Shaping a minibinder against a bacterial putative acetyltransferase

The target is a putative acetyltransferase from bacteria, possibly one domain of the full protein. The site takes in a loop leading into a helix, a second helix nearby, and a strand near the N-terminus.

Target sequence: MNTSVPAATLLRRITAADNAAIARVIRQVSAEYGLTADKGYTVADPNLDELYELYSQPGSAYWVVEQEGEVVGGGGVAPLACSEPDICELQKMYFMTSARGQGLAKKLALDYAREQGFKRCYLETTAFLREAIGLYEHLGFEHIDGPLGCTGHVDCEVRMLKTL

The starting binder, a helical protein of 86 residues: NNKEELMEFMQEDLIGSPDFYEFIRRMAAEGVTDRDELRRRFKDFFNRYFGEDYFVIEEFKELDEEDMDAFFDFFMKAYDEYRRQQ

The two are predicted to dock like this:
């Protein structure tokens, strides 16, 4: 047991065996921040327990963060629905407090989006602390006035767009 | 560029880590003030913190001494601020 040494973090593509674990992480993190299904947040999504299948679609990818054999977070990217074909969306970025690699997960998602030919990356959120919004601004995300696409998350109050 | 973007993501991961604050507290508790010693200690911490996961990233392999000094300068700013607030 080594509480003073950084724990190894493994960031990898999702597999079907991860579906239950990542769904539990998303539900647990959502409950911690009061992001409930009746308000239209991610926990209301019909495919929440089937992320491997969801992100096996073209232009899509999802990564999980594994620490000491446990899935403790994840994040992904997919084409933005009802939008120009060159816009993708960062999706389902959920991490337990203990998780490391949130930045690396974002890098992998943006690199994947560039490899797929996307030119812009969109995100929506109301779960972000002001510090987190500042981090997206440093990464070149800019605030925009209205939603793009048809994400179905109408209660999100922060919308940002980055040129890739 | 991809390397600059990687460094921003690495800073995000470092800033959010309790291990980084623990390292700062330990350096302060040990009374380490020599810059060369702090650089040596920080580079050891840095290499252990990012571990094998970042070694597979192409841009991580491109980090040079100047890039590492940027992370060290970031650490020094946080360290000096911590000490002033004690």
């Amino acid at each position: 047991m080594n509480t003073s040494v950084p724990a190894a973090t493994l960031l990898r593509r999702i597999t079907a065996a991860d579906n239950a674990a990542i769904a539990r992480v998303i539900r647990q993190v959502s409950a911690e921040y009061g992001l409930t299904a009746d308000k239209g947040y991610t926990v209301a999504d019909p495919n929440l327990d089937e992320l491997y299948e969801l992100y096996s679609q073209p232009g899509s990818a999802y990564w999980v963060v594994e620490q000491e054999g446990e899935v403790v977070g994840g994040g992904g990217v997919a084409p933005l629905a009802c939008s120009e074909p060159d816009i993708c969306e960062l999706q389902k970025m959920y991490f337990m407090t203990s998780a490391r690699g949130q930045g690396l997960a974002k890098k992998l998602a943006l690199d994947y989006a560039r490899e797929q030919g996307f030119k812009r990356c969109y995100l929506e959120t109301t779960a972000f602390l002001r510090e987190a919004i500042g981090l997206y601004e440093h990464l070149g995300f800019e605030h925009i006035d209205g939603p793009l696409g048809c994400t179905g998350h109408v209660d999100c109050e922060v919308r940002m767009l980055k040129t890739l | 560029n991809n390397k600059e973007e990687l460094m921003e993501f690495m800073q995000e991961d470092l800033i959010g880590s309790p291990d980084f604050y623990e390292f700062i507290r330990r350096m302060a508790a040990e009374g380490v003030t020599d810059r060369d010693e702090l650089r040596r200690r920080f580079k050891d911490f840095f290499n252990r913190y990012f571990g094998e996961d970042y070694f597979v990233i192409e841009e991580f392999k491109e980090l040079d001494e100047e890039d590492m000094d940027a992370f060290f300068d970031f650490f020094m700013k946080a360290y000096d601020e911590y000490r002033r607030q004690q």

Nobody has measured binding here; every structure and effect is a computed prediction. Each mutant is compared with the baseline, the best design so far. Residues belong to the binder unless identified as the target's.

Q: How does D53N affect the predicted thermodynamic favourability of binding?

A: It is essentially unaffected. D53, in helix 3, rests against target T9 and hydrogen-bonds to the backbone of target L10. Asparagine keeps the T9 contact and bonds to that residue's backbone instead, so the charge seems dispensable. The baseline stays.

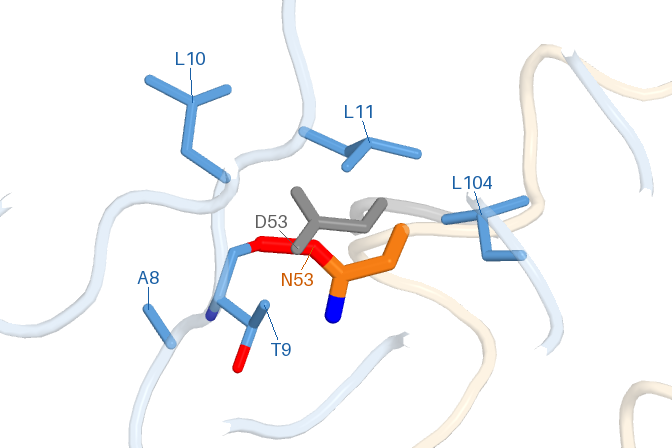
D53N near target T9 and L10, with the old side chain gray, the new one orange and target residues blue. In every panel, a dashed line is a polar contact in that particular model; the description keeps to bonds found in a majority of the models.

Q: What verdict would you give E12K?

A: Unfavourable; predicted binding goes down. E12, in helix 1, forms a salt bridge with target K106 and touches target L135. The mutant has no reliable pose, but putting a positive charge beside a lysine is a plausible cause. We keep E12.

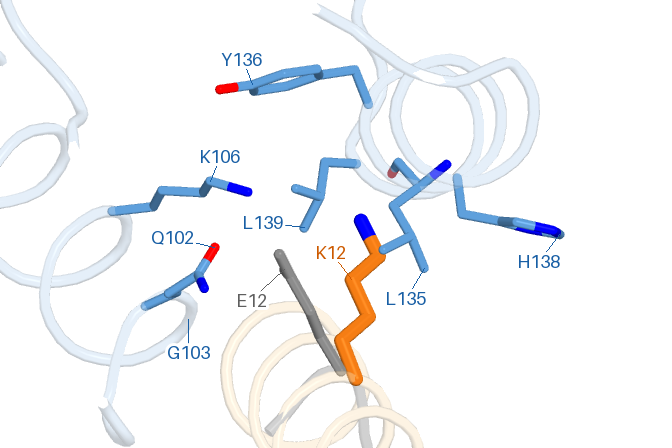
E12K overlaid on the baseline pose, near target K106 and L135.

Q: Which direction does the modelled affinity move with I57M?

A: It stays about where it is. I57, in a loop, lies against target K107, and the longer methionine also reaches target L104. Elsewhere, E8 gains a hydrogen bond to target H138 while E5 loses its salt bridge to target K162. These changes may offset each other, and isoleucine remains.

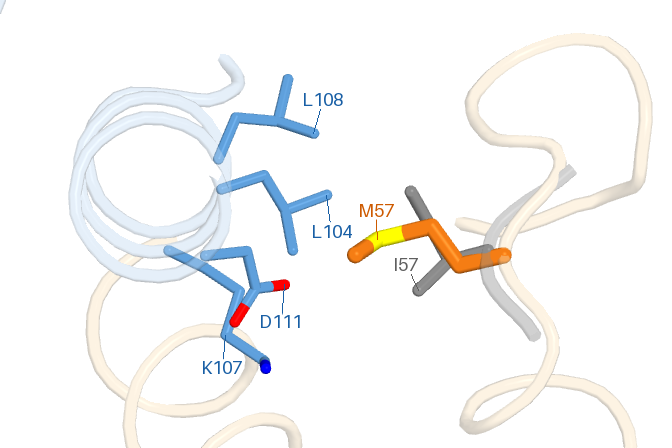
I57M beside target L104 and K107.

Q: Is D19Y expected to increase affinity?

A: No; little change is expected. D19, in helix 2, gives up a salt bridge with target R100, and tyrosine settles against target V5 and P6. E22 and R48 also meet that N-terminal stretch, and the backbone of Y49 bonds to target R100. It looks like an even trade, so D19 stays.

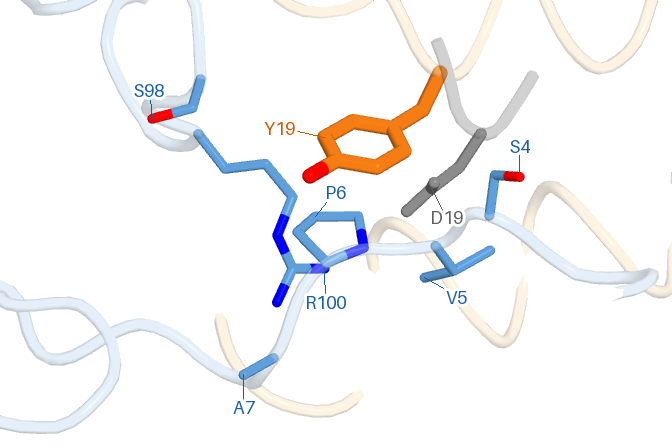
D19Y with target V5, P6 and R100.

Q: In your opinion, does D13R push the predicted affinity up or down?

A: Down. D13, in helix 1, hydrogen-bonds to the backbone of target Q102, G103 and L104, at the start of a helix. Exposed amide groups at such a spot suit a small, negative acceptor. Arginine is long and positive, which probably explains why no convincing pose emerges. The baseline stands.

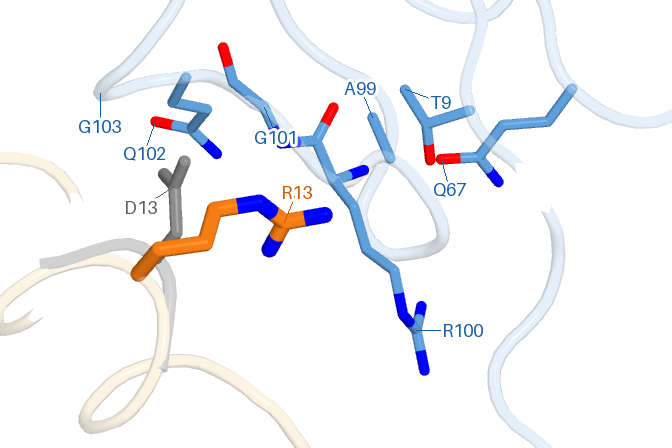
D13R overlaid on the baseline pose, near target G101, Q102 and G103.

Q: May I ask whether L6F loosens the binder's hold?

A: Yes, the predicted hold is reduced. L6, in helix 1, leans on target K107, whose long hydrocarbon stem can support a nonpolar neighbour. A rigid ring may fit less easily, though the mutant's placement is too uncertain to tell. Leucine is retained.

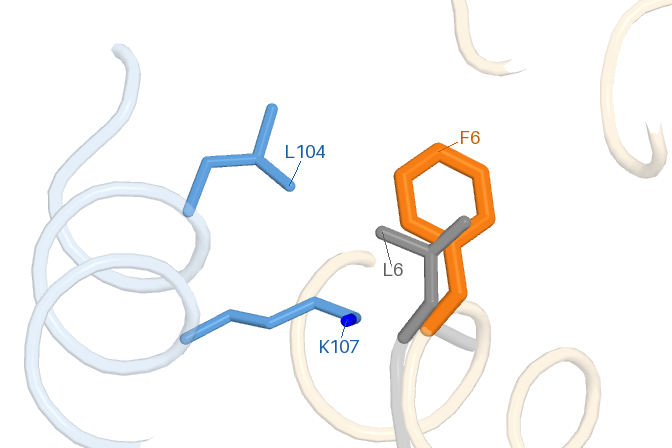
L6F beside target L104 and K107.

Q: What does E5W/F9Y do to the computed favourability of binding?

A: It goes down. In helix 1, E5 forms salt bridges with target R114 and K162, despite lying near the like-charged target D111. F9 nestles among target G103, K106, K107, L110 and L139. The mutant removes a charge and adds a hydroxyl to a closely packed ring, and it has no dependable pose. Either substitution could be responsible, and neither is kept.

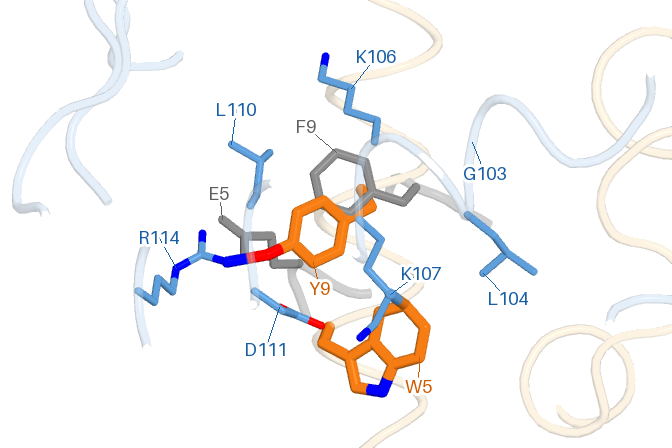
E5W/F9Y with target K106, K107, L110, D111 and R114.

Q: What is your verdict on D19K?

A: Unfavourable; modelled binding falls, and the pose becomes uncertain. Lysine removes the salt bridge to target R100 and, unlike tyrosine, brings a charge that could repel the arginine. D19 remains.

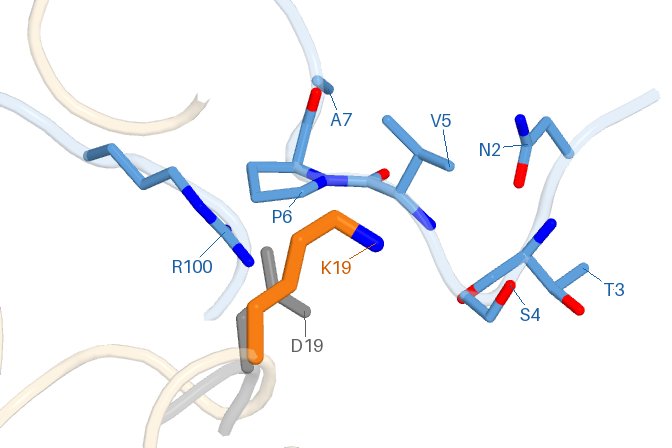
D19K overlaid on the baseline pose, near target V5, P6 and R100.

Q: Which way does the predicted affinity move with D19F?

A: Downward. The R100 bridge to the target is again forfeited, with no trustworthy pose to show a replacement. Phenylalanine lacks only the hydroxyl of the tolerated tyrosine, and the contacts do not explain the difference. The baseline is unchanged.

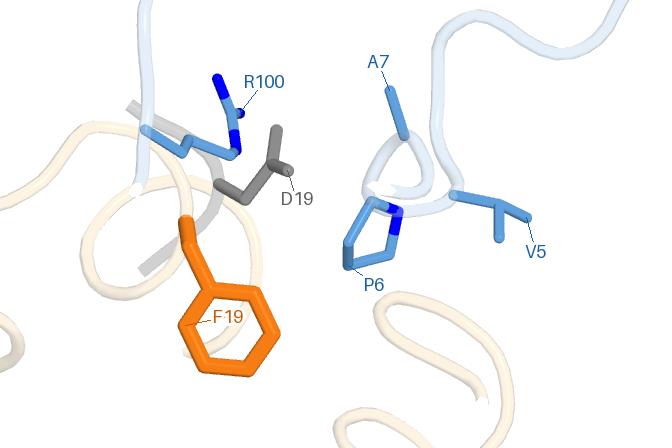
D19F overlaid on the baseline pose, near target V5, P6 and R100.

Q: Is E8L/A78F expected to increase affinity?

A: Yes, a large increase is expected. E8, in helix 1, only grazes target H138 and L139, whereas leucine packs against both. A78, in helix 5, has no consistent partner, but phenylalanine reaches target E131. E5 also gains contact with target L139 and a salt bridge to target K107. Covering more of the target with nonpolar side chains probably helps, although we cannot divide the credit between the two. This mutant becomes the baseline.

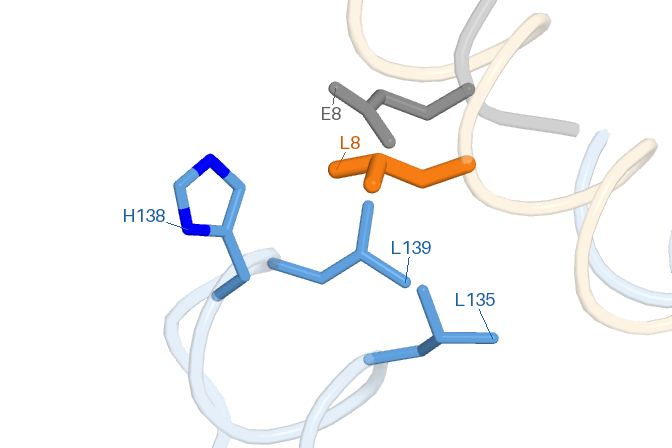
E8L beside target L135, H138 and L139.

Q: Would you say D53L pushes the computed affinity up or down?

A: Up. In this baseline, D53 no longer holds a steady contact. Leucine packs against target T9, G101 and L104, and the binder shifts, giving up the contacts of E5 with target K107 and Q11 with target L135. Since asparagine made little difference earlier, the gain likely comes from nonpolar packing more than from losing the charge. We carry L53 forward.

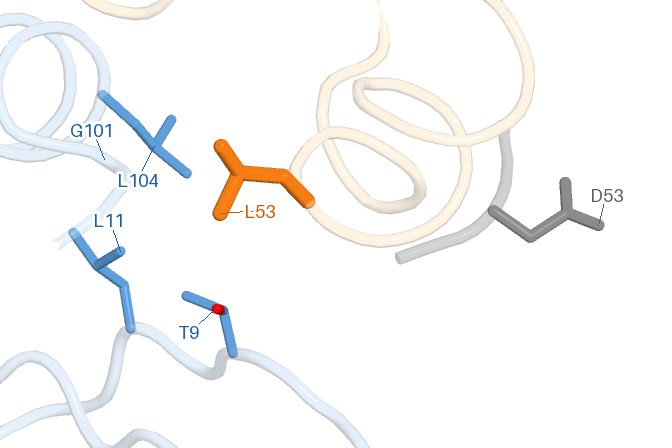
D53L near target T9, G101 and L104, with the old binder overlaid on the new pose.

Q: I hope you don't mind my asking, but does D13Y/Y49D weaken the hold?

A: Yes, the predicted hold is greatly reduced, and no credible pose remains. D13 now bonds to the target backbone from G101 through L104, and Y49, in helix 3, rests on target R100. Tyrosine cannot mimic the compact carboxylate, and aspartate offers little packing surface. The arginine result makes position 13 a suspect, but position 49 may contribute. Both substitutions are dropped.

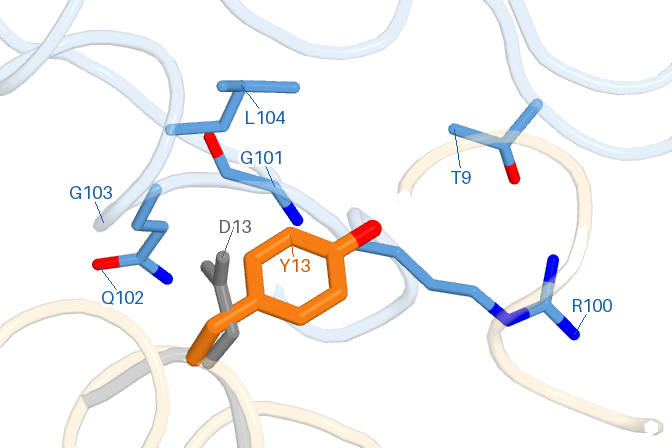
D13Y overlaid on the baseline pose, near target R100 through L104.

Q: How does the modelled favourability of binding respond to E12L?

A: It goes up. Glutamate's salt bridge to target K106 disappears, and leucine instead lies against target A132, L135 and Y136. Q11 regains target L135 and I15 meets target E131 and A132, while I57 leaves target K107. This hydrophobic patch apparently repays the lost bridge, which the charged lysine was poorly suited to do. L12 joins the baseline.

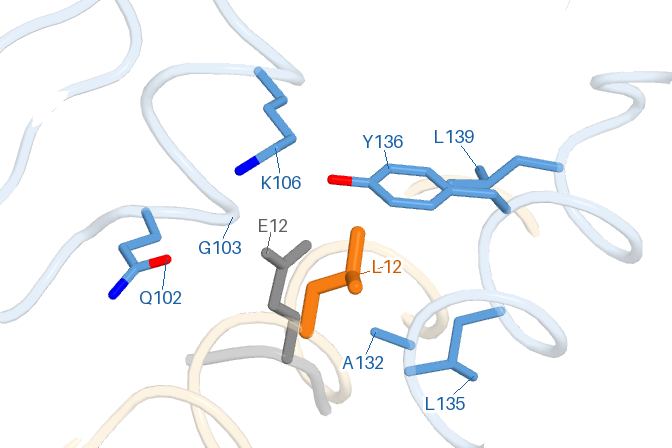
E12L among target K106, A132, L135 and Y136.

Q: What verdict does P18G earn?

A: Favourable; predicted binding rises. P18, early in helix 2, scarcely reaches target T97, while glycine forms a backbone-to-backbone hydrogen bond with it. S17 bonds to the backbone of target A99, and the backbone of R48 to target R100, although E52 loses its salt bridge with that arginine. Removing proline's ring frees an amide hydrogen and adds flexibility, which may let the backbones meet. We adopt G18.

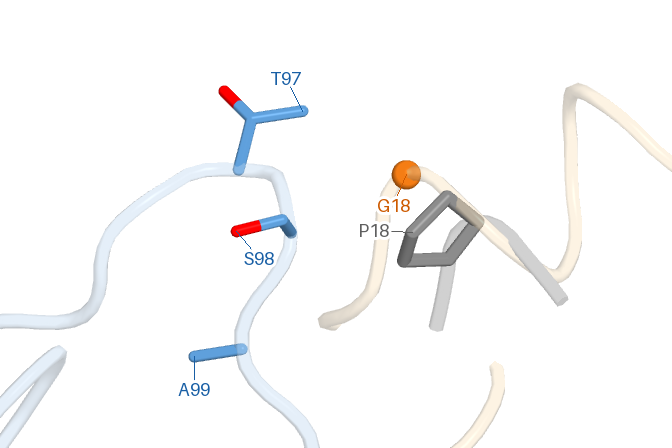
P18G beside target T97, S98 and A99.

Q: Where does the computed affinity go with L8I?

A: Nowhere much. Isoleucine keeps leucine's contacts with target H138 and L139 and adds target L135, while E52 recovers its bridge to target R100. The extra contacts bring no clear benefit, suggesting that either aliphatic shape will serve. L8 stays.

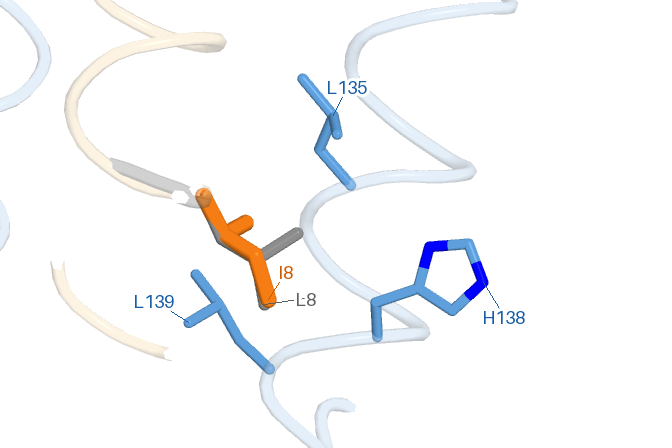
L8I beside target L135, H138 and L139.

Q: Is E5W expected to increase affinity?

A: No; a large decrease is expected. Here E5 pairs with target R114 and touches target L139, still close to target D111. Tryptophan leaves the pose unresolved; the lost salt bridge, the added bulk or both could be to blame. This could account for the earlier E5W/F9Y result, leaving the effect of F9Y unknown. E5 is kept.

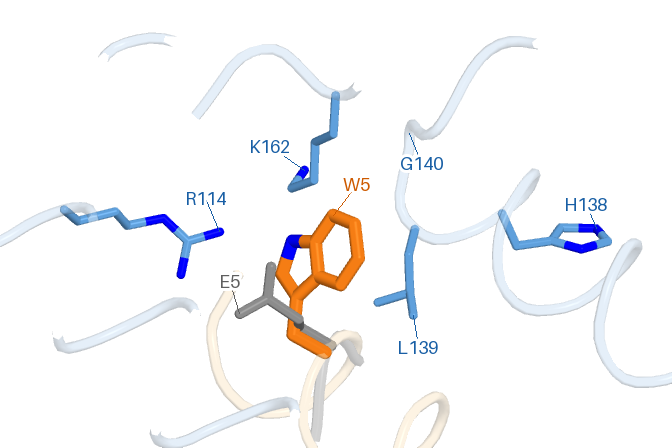
E5W overlaid on the baseline pose, near target R114, L139 and K162.

The best design carries E8L/E12L/P18G/D53L/A78F. It is predicted to bind far better than the start, with a confidently modelled interface.

Final sequence: NNKEELMLFMQLDLIGSGDFYEFIRRMAAEGVTDRDELRRRFKDFFNRYFGELYFVIEEFKELDEEDMDAFFDFFMKFYDEYRRQQ

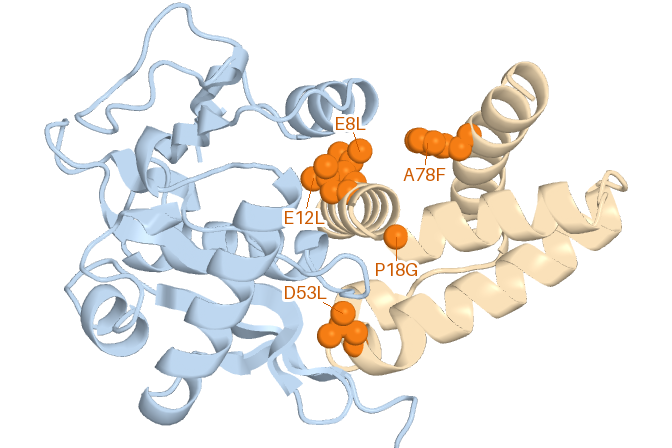
The final complex, with the target pale blue, the binder pale orange and side chains that differ from the start as orange spheres.

The predictions favour an interface carried mainly by binder helix 1. They keep an acid at position 5 for target R114, leucine at 6 against target K107, and phenylalanine at 9 between the two target helices. Aliphatic side chains suit positions 8 and 12, covering the target from A132 to L139, and aspartate at 13 engages the target backbone from G101 to L104. Beyond that helix, they favour glycine at 18 beside target T97 and leucine at 53 against target T9 and L104. Y49 on target R100 and F78 on target E131 add packing, though neither is tested alone.

The predictions disfavour tryptophan at 5, phenylalanine at 6, lysine at 12, arginine and probably tyrosine at 13, and lysine or phenylalanine at 19. Overall, they favour nonpolar packing where the target offers a hydrophobic patch, with the acids at 5 and 13 left in place.